A minibinder against a tick protein, mutation by mutation

The surface covered by this binder combined a short helical stretch, a few strands and the loops beside them, with hydrophobic side chains lying among charged ones. It belonged to a protein from the tick Ixodes ricinus, annotated as a putative regulator of interferon-beta production. The binder was a 70-residue design with two helices joined by a loop.

Target sequence: MSGGTTYCVSGFGKGLDMRPMNFKDTVQKIRVCSLCNVIPNTVVLLPCSHSLCELCFDKCLEDGERCLLDQERLGQECVEKLTLSEEKLATWQVACWNTPYGCTFSGSSISLLDHFEKHCTFHTVCCSRCDNYVLRSDVVGHLKSGCTALLTEDGPGTSY

Starting binder sequence: PSERIRRFFERFREKFKDFFSRFRRLFEENFRNNFDGEDIRKFFNYFFKILIYRFRKYLKRYEYLLRKSQ

Predicted starting complex, target first:
Amino acid sequence: MSGGTTYCVSGFGKGLDMRPMNFKDTVQKIRVCSLCNVIPNTVVLLPCSHSLCELCFDKCLEDGERCLLDQERLGQECVEKLTLSEEKLATWQVACWNTPYGCTFSGSSISLLDHFEKHCTFHTVCCSRCDNYVLRSDVVGHLKSGCTALLTEDGPGTSY
Amino acid sequence: PSERIRRFFERFREKFKDFFSRFRRLFEENFRNNFDGEDIRKFFNYFFKILIYRFRKYLKRYEYLLRKSQ
């Protein structure tokens, strides 16, 4: 998977918040907080043309009323808030968290949760013999094919 | 004094050209394919708030320069 960018969202709930998601298409940069890189439900547009989540905006107000990126005054009367609706968020395609292990899922963030929990076959587990991550669906074959335990070069340093 | 005022208007013109250019780019980068009228309306409210703020700031500076020239 190429061209994707990883962001967390906040303020949407439903199990989505603060889970890193790989967005396949370019998201609107104005909706990404310039300080924490989270995509919030509500973003604050600043007079200096940066956008901040409400948390970072409030912290900047407390700290000196300036944008930390360029030291421009915040000018609370000159800000505008944009809200990202669930419907708009749903138009942005994400990859599955199991893409590194072969999953080709593409869909909305909400459909990702359902896919990941109920339909994805690319979940991995750590093999107790070799400490490698293998697909759950492949565990039996992995063990039958002669999974090799990790060997230590010095031998008996490992205690049980 | 008139030279200070002339230089003020030259800088004012350049800063507004830069502002309009940045605003155009920001709109094209984020809203070119966006059909959400609410987002577009809020973006232009933001533009006009900043425009009015910048005008007030430059008017205050102009008033200051006039007082110094008297």

Every structure and binding outcome here was computed, and none was measured in an experiment.

In the starting model, the binder's first helix met target Ile30 through Asn30 and Phe31, and its loop reached target Lys88 through Asn34. Along the second helix, Asp39 paired with target Arg31, while Lys42, Tyr46, Lys49, Ile50 and Tyr53 lay across the strands and neighbouring loops. We compared each mutant with the best design so far, which we called the reference.

1. Following Asn34Thr, the binder was predicted to bind about as tightly as the starting design. Asn34, in the binder's loop, had made a hydrogen bond to target Lys88, and the shorter threonine only grazed that lysine. The bond apparently contributed little, as is common for exposed polar contacts that compete with water. We kept the starting design as the reference.

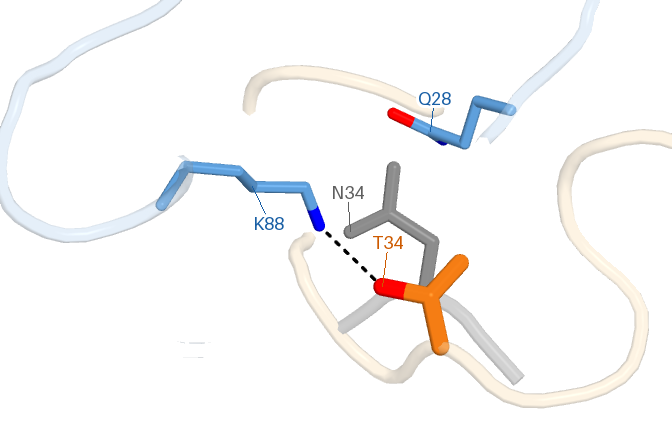
Asn34Thr beside target Gln28 and Lys88, with the old side chain in gray, the new one in orange and target residues in blue. Throughout, dashed lines are the polar contacts of just the one model drawn; the discussion ignores those that don't recur across predictions.

2. The next change was Ile50Ser, and its predicted effect was a tighter hold on the target. Both side chains, on the binder's second helix, rested against target Pro47. With serine there, binder Tyr53 gained contact with target Pro47 and Gly75, and binder Lys57 formed a salt bridge with target Glu72, although the Asn34 hydrogen bond was lost. The smaller residue may have let this end of the helix settle closer to the target. This mutant became the reference.

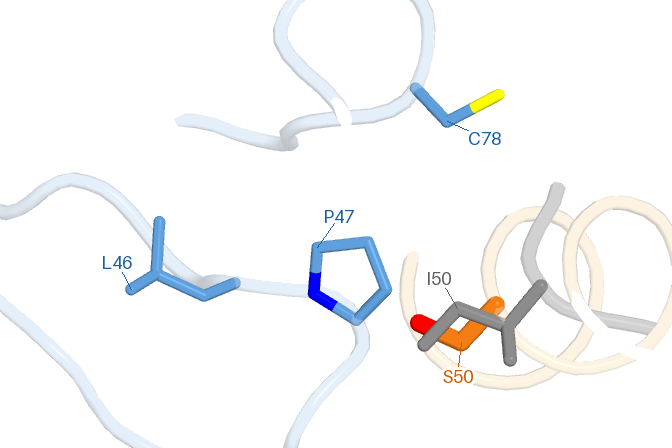
Ile50Ser with target Leu46, Pro47 and Cys78.

3. For the Asp39Asn mutant, the predicted verdict was a severely impaired binder. In the reference, Asp39 on the second helix formed salt bridges with target Arg31 and Lys88. Asparagine has nearly the same shape but no charge, and the mutant could not be placed on the target with any confidence. Plausibly it gave up the electrostatic attraction and offered nothing in exchange. We kept the aspartate.

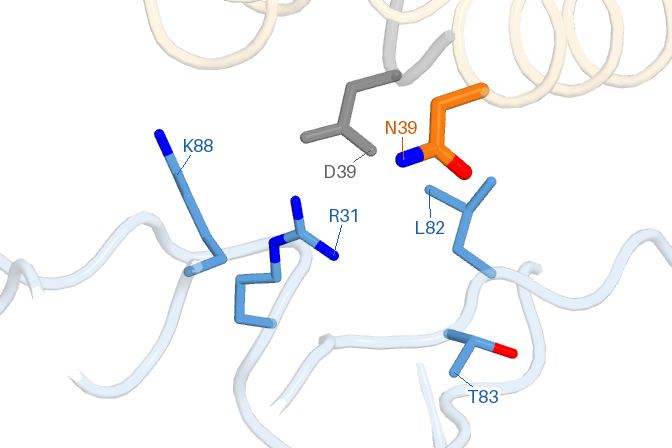
Asp39Asn with target Arg31, Leu82 and Lys88.

4. With Asn34Ser, the binder was expected to bind as tightly as the reference, or nearly so. By now this loop asparagine only brushed target Gln28 and Lys88, and serine made no lasting contact at all. Together with the threonine mutant, this suggested that the interface asked little of position 34. The reference was unchanged.

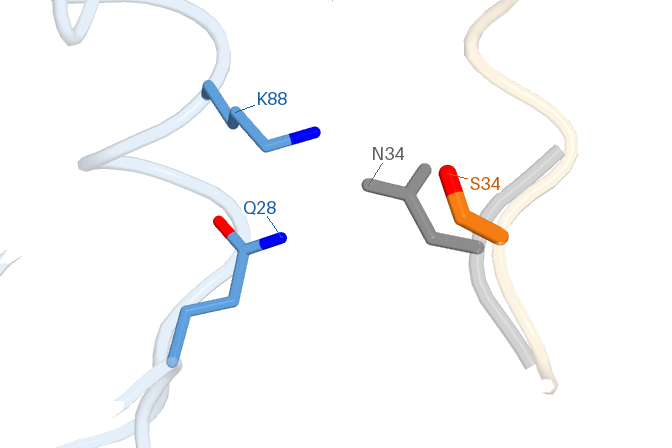
Asn34Ser near target Gln28 and Lys88.

5. We then came to Tyr46Phe, where the modelled hold on the target was much looser. Tyr46, in the middle of the second helix, lay against target Leu45, Leu46 and Glu80 and made a hydrogen bond to the backbone of Leu46. Phenylalanine preserved the packing but lacked the hydroxyl for that bond. Binder Lys57 also lost target Glu72, and a few new contacts nearby did not compensate. The hydroxyl seemed to anchor the ring to the target's strand, and the tyrosine stayed.

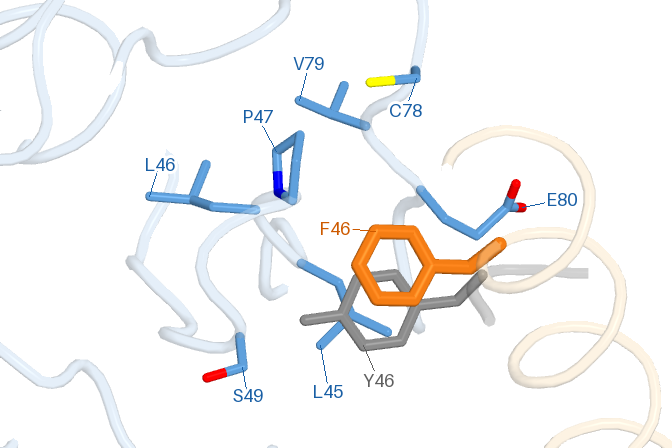
Tyr46Phe with target Leu45, Leu46 and Glu80 and their neighbours.

6. The Tyr53Pro mutant was predicted to be an impaired binder. Tyr53 had spread its ring over target Pro47, Gly75 and Cys78, whereas proline scarcely reached Cys78. Binder Phe23 also parted from target Ser49, and Lys57 from target Glu72. Proline lacks the backbone hydrogen that a helix needs, so distortion of the second helix may have added to the cost of losing the ring. We did not carry it forward.

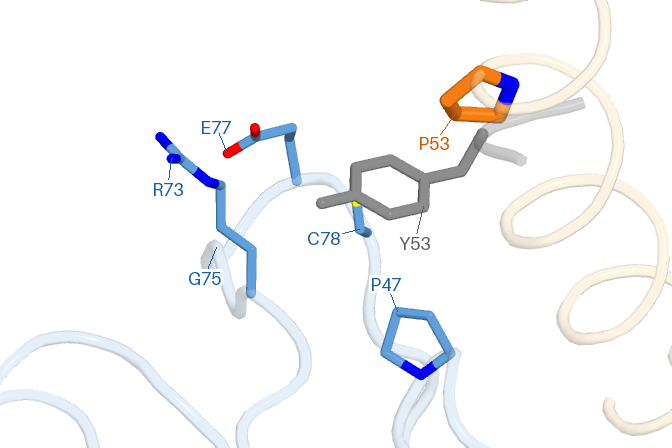
Tyr53Pro with target Pro47, Gly75 and Cys78.

7. Following Asp39Gly, the binder was predicted to bind far less tightly. Glycine had no side chain to offer target Arg31 and Lys88, so those salt bridges vanished. Binder Asp36 lost its own bridge to Lys88, and binder Phe43 left target Ile30, while new contacts appeared elsewhere, including at target Glu72 and Arg73. As with asparagine, probably nothing replaced the lost attraction, and flexible glycine may also have weakened the helix. Asp39 remained.

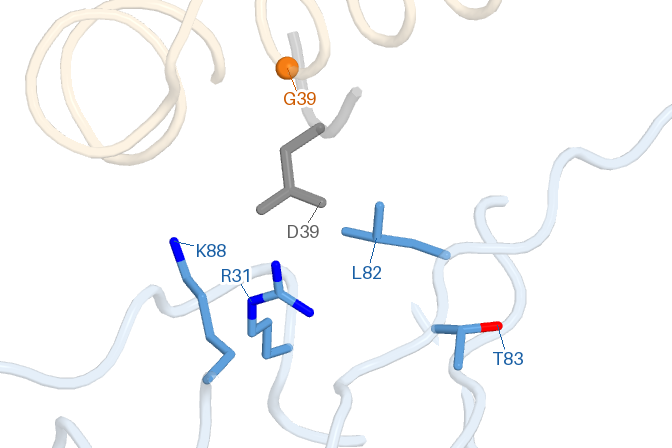
Asp39Gly with target Arg31, Leu82 and Lys88.

8. The change to Phe43Gln gave a far looser predicted hold. Phe43, on the second helix, had rested on target Ile30, a hydrophobic side chain also met by binder Asn30 and Phe31. With glutamine there was no reliable model of the complex, so we could not follow individual contacts. A flexible polar side chain was presumably a poor substitute for the ring in this cluster. We kept the phenylalanine.

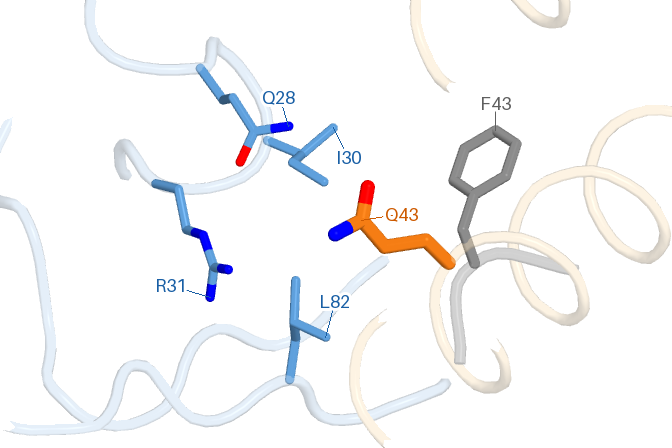
Phe43Gln with target Ile30, Arg31 and Leu82.

9. For Phe31Val, the computed verdict was a roughly equivalent binder. Phe31, on the first helix, had also touched target Ile30. Valine did not maintain that contact, and binder Asn30 lost its backbone hydrogen bond to target Gln28. However, Phe35 in the binder's loop now lay against target Gln28, Ile30 and Leu82, so a neighbouring ring may have taken over the job. With no clear gain, the reference stood.

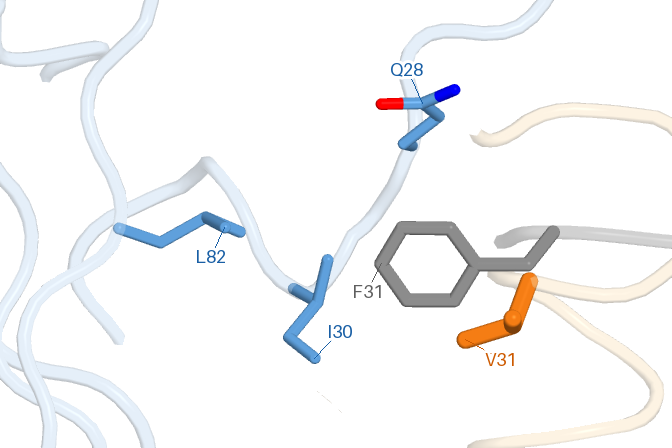
Phe31Val with target Gln28, Ile30 and Leu82.

10. After Phe23Trp, the binder was expected to bind less tightly than the reference. Phe23, on the first helix, sat against target Ser49, and tryptophan did the same, so the contacts did not explain the decline. The larger ring may simply have fitted the available space less well. Phe23 was retained.

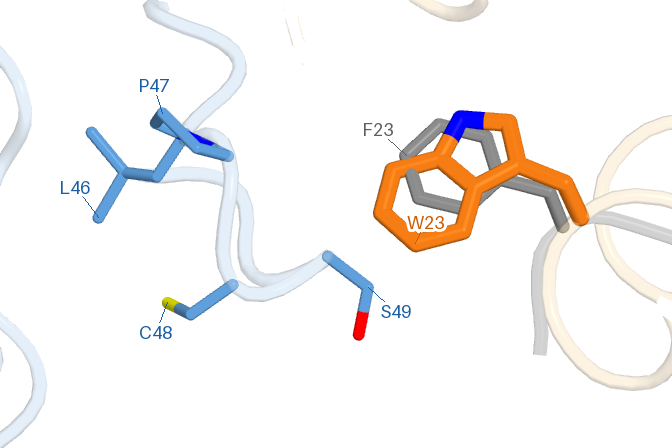
Phe23Trp with target Pro47, Cys48 and Ser49.

11. At the same position, the change was Phe23Ala, and the predicted hold was much looser. Alanine no longer held contact with target Ser49. Binder Phe43 came away from target Ile30 and Lys57 from target Glu72, despite new contacts such as binder Leu26 against target Leu45. These scattered changes suggested that the phenylalanine helped seat the whole binder. We set the mutant aside.

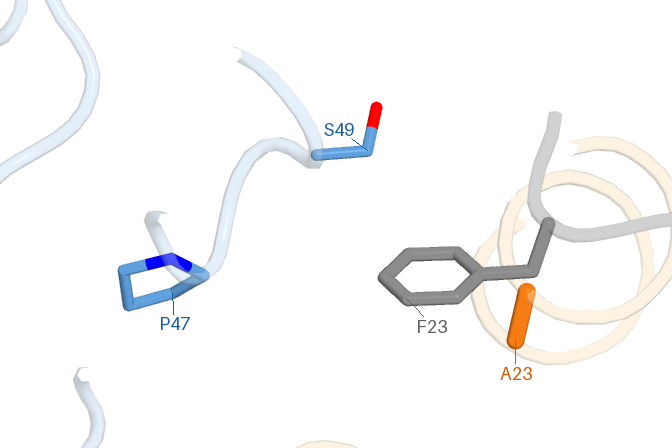
Phe23Ala with target Pro47 and Ser49.

12. The Asp39Met mutant came out as an equivalent binder in the prediction. Methionine gave up the salt bridges to target Arg31 and Lys88 but laid its long side chain against Arg31 and Leu82. Elsewhere, binder Arg22 paired with target Asp70 and binder Asn45 bonded to target Glu80. Against that, binder Phe31 and Phe43 left target Ile30, Lys57 lost target Glu72, and binder Asp18 came close to that like-charged glutamate. Nonpolar contact could apparently stand in for charge here, an exchange that asparagine and glycine had not offered. The reference kept Asp39.

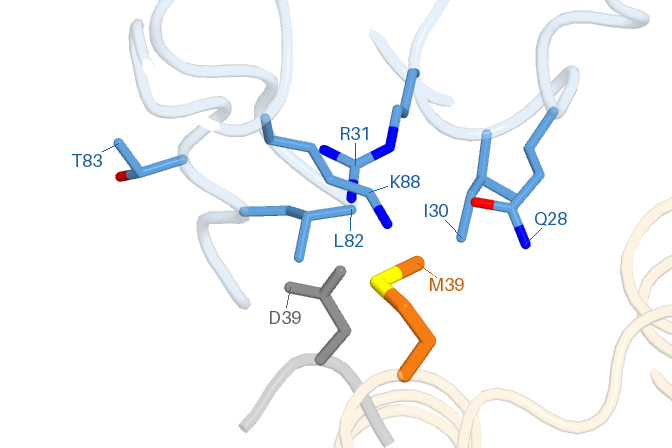
Asp39Met with target Arg31, Leu82 and Lys88.

13. Following Phe43Ile, the binder was predicted to bind much less tightly. Isoleucine touched target Leu82 instead of Ile30, and the binder shifted on the target. On the first helix, Arg22 and Phe23 lost their contacts with the target's Cys48 and Ser49 segment, while binder Phe35 and Asn45 found new ones. Since glutamine had also fared badly, position 43 seemed to need the shape and reach of the ring as well as its hydrophobicity. Phe43 stayed.

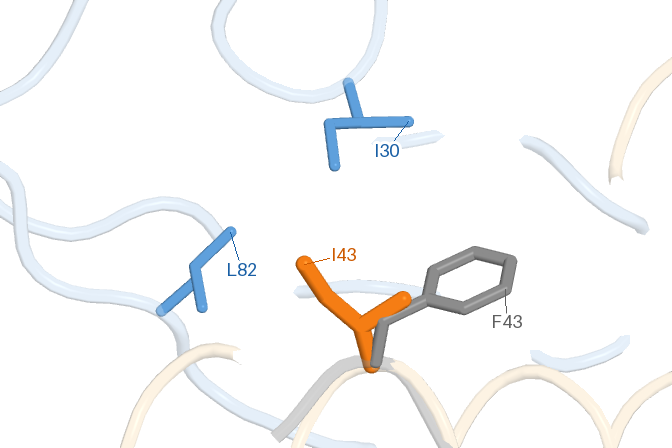
Phe43Ile with target Ile30 and Leu82.

14. Next came Tyr46Arg, for which the computed hold was far looser. The tyrosine had combined packing against target Leu45, Leu46 and Glu80 with a hydrogen bond to the Leu46 backbone. Arginine might in principle pair with Glu80, but no dependable binding position emerged. Taken with the phenylalanine mutant, this suggested that the site wanted both a flat ring and a well-placed hydroxyl. The reference was unchanged.

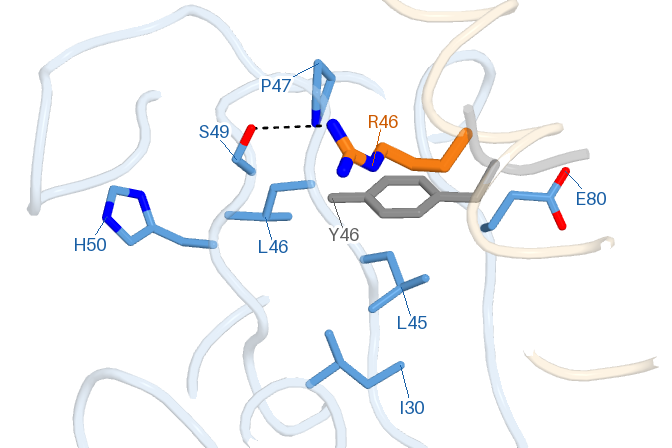
Tyr46Arg with target Leu45, Leu46 and Glu80 and their neighbours.

15. For the Arg54Tyr mutant, the predicted verdict was an improved binder. Arg54, farther along the second helix, had made only glancing contact with target Pro47 and Cys48. Tyrosine settled against Pro47, with no other contacts changing. Aromatic rings often stack well on proline, which probably accounted for the gain. This mutant, which also carried Ser50, became the reference.

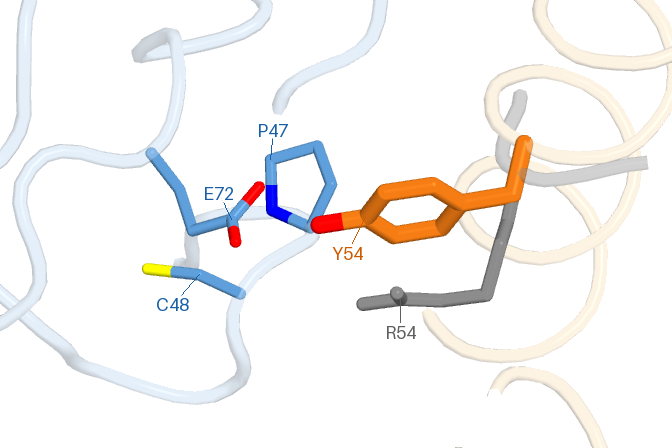
Arg54Tyr with target Pro47, Cys48 and Glu72.

16. With Phe23Gln, the binder was expected to bind far less tightly than the new reference. Glutamine hardly reached target Ser49, where the phenylalanine had sat. Binder Arg22 lost its hydrogen bond to the backbone of target Cys48, and binder Phe43 again left target Ile30. Larger, smaller and polar replacements had now all fallen short, which pointed to a close fit for phenylalanine. We kept it.

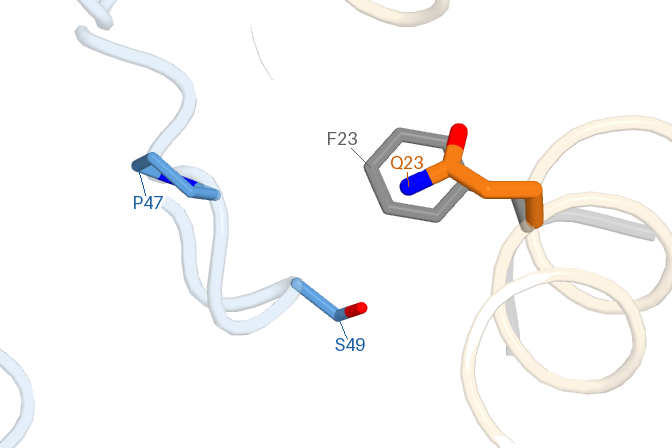
Phe23Gln with target Pro47 and Ser49.

17. The following change was Lys49His, and its modelled effect was a looser hold. Lys49, on the second helix, had formed a salt bridge with target Glu80 and a hydrogen bond to the backbone of target Val79. Histidine managed only a hydrogen bond to Glu80, while binder Phe43 lost target Ile30 and Tyr53 lost target Gly75. Being shorter and usually uncharged, histidine probably could not serve both of the lysine's partners. Lys49 remained.

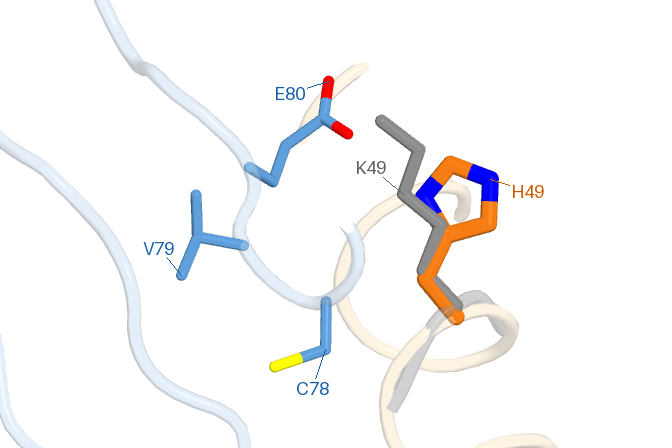
Lys49His with target Cys78, Val79 and Glu80.

18. The Phe44Val mutant was predicted to be an equivalent binder. Although position 44 lay next to Phe43 on the second helix, neither phenylalanine nor valine made sustained contact with the target from there. That likely explained why losing this ring mattered so little. The reference stood.

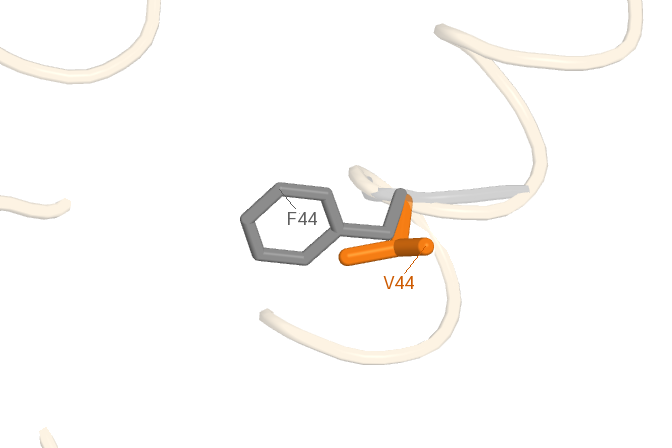
Phe44Val, with no target residue close enough to be drawn.

19. Following Phe9Leu, the binder was predicted to bind about as tightly as the reference. This position, early in the first helix, stayed clear of the target with either side chain. Swapping one hydrophobic residue for another away from the interface seemed to make little difference, and we did not adopt it.

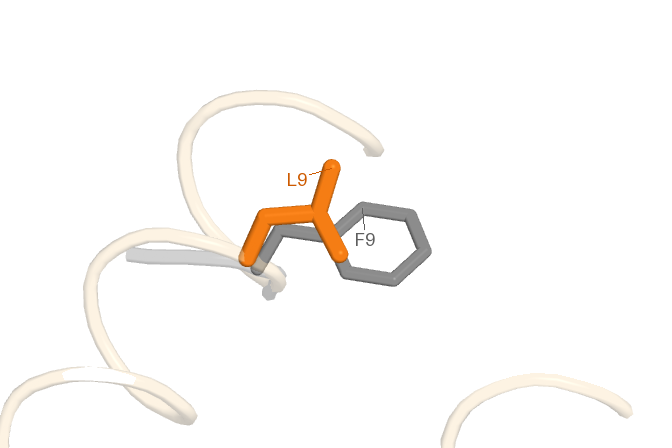
Phe9Leu, with no target residue near enough to be shown.

The best design overall was therefore Ile50Ser + Arg54Tyr. It was predicted to bind far better than the starting design, and its interface was modelled with confidence.

Final binder sequence: PSERIRRFFERFREKFKDFFSRFRRLFEENFRNNFDGEDIRKFFNYFFKSLIYYFRKYLKRYEYLLRKSQ

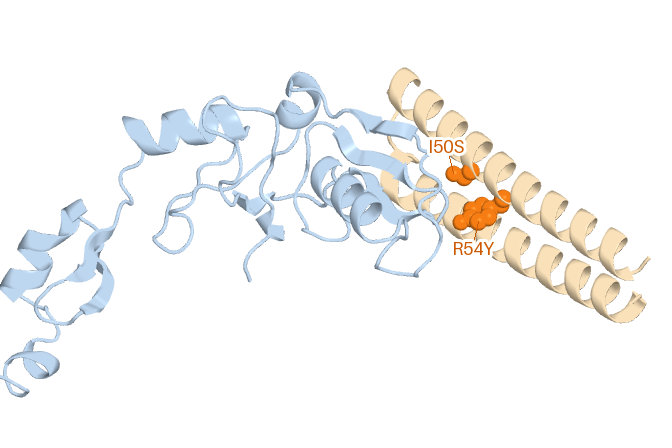
The whole final complex, with the target in pale blue, the binder in pale orange and the Ile50Ser + Arg54Tyr side chains as orange spheres.

So what did this target want from a binder? The predictions favored aromatic side chains of particular shapes: binder Tyr46 against target Leu45, Leu46 and Glu80, with its hydroxyl bonded to the Leu46 backbone, Phe43 on target Ile30, and Phe23 on target Ser49. Around target Pro47, they favored a small serine at binder position 50 and tyrosines at 53 and 54.

They also favored a long, positive side chain at binder position 49, reaching target Glu80 and the Val79 backbone. Position 39 did best with either aspartate, pairing with target Arg31 and Lys88, or methionine, lying along Arg31 and Leu82. Binder Arg22, Leu26, Asn30, Asp36 and Lys42 completed the modelled interface but were never varied, while positions 9, 31, 34 and 44 tolerated the replacements tried.

The changes to avoid, according to these predictions, were removing the hydroxyl or ring of Tyr46, replacing Phe23 or Phe43, putting proline at 53 or histidine at 49, and taking the charge from position 39 without supplying another contact in its place.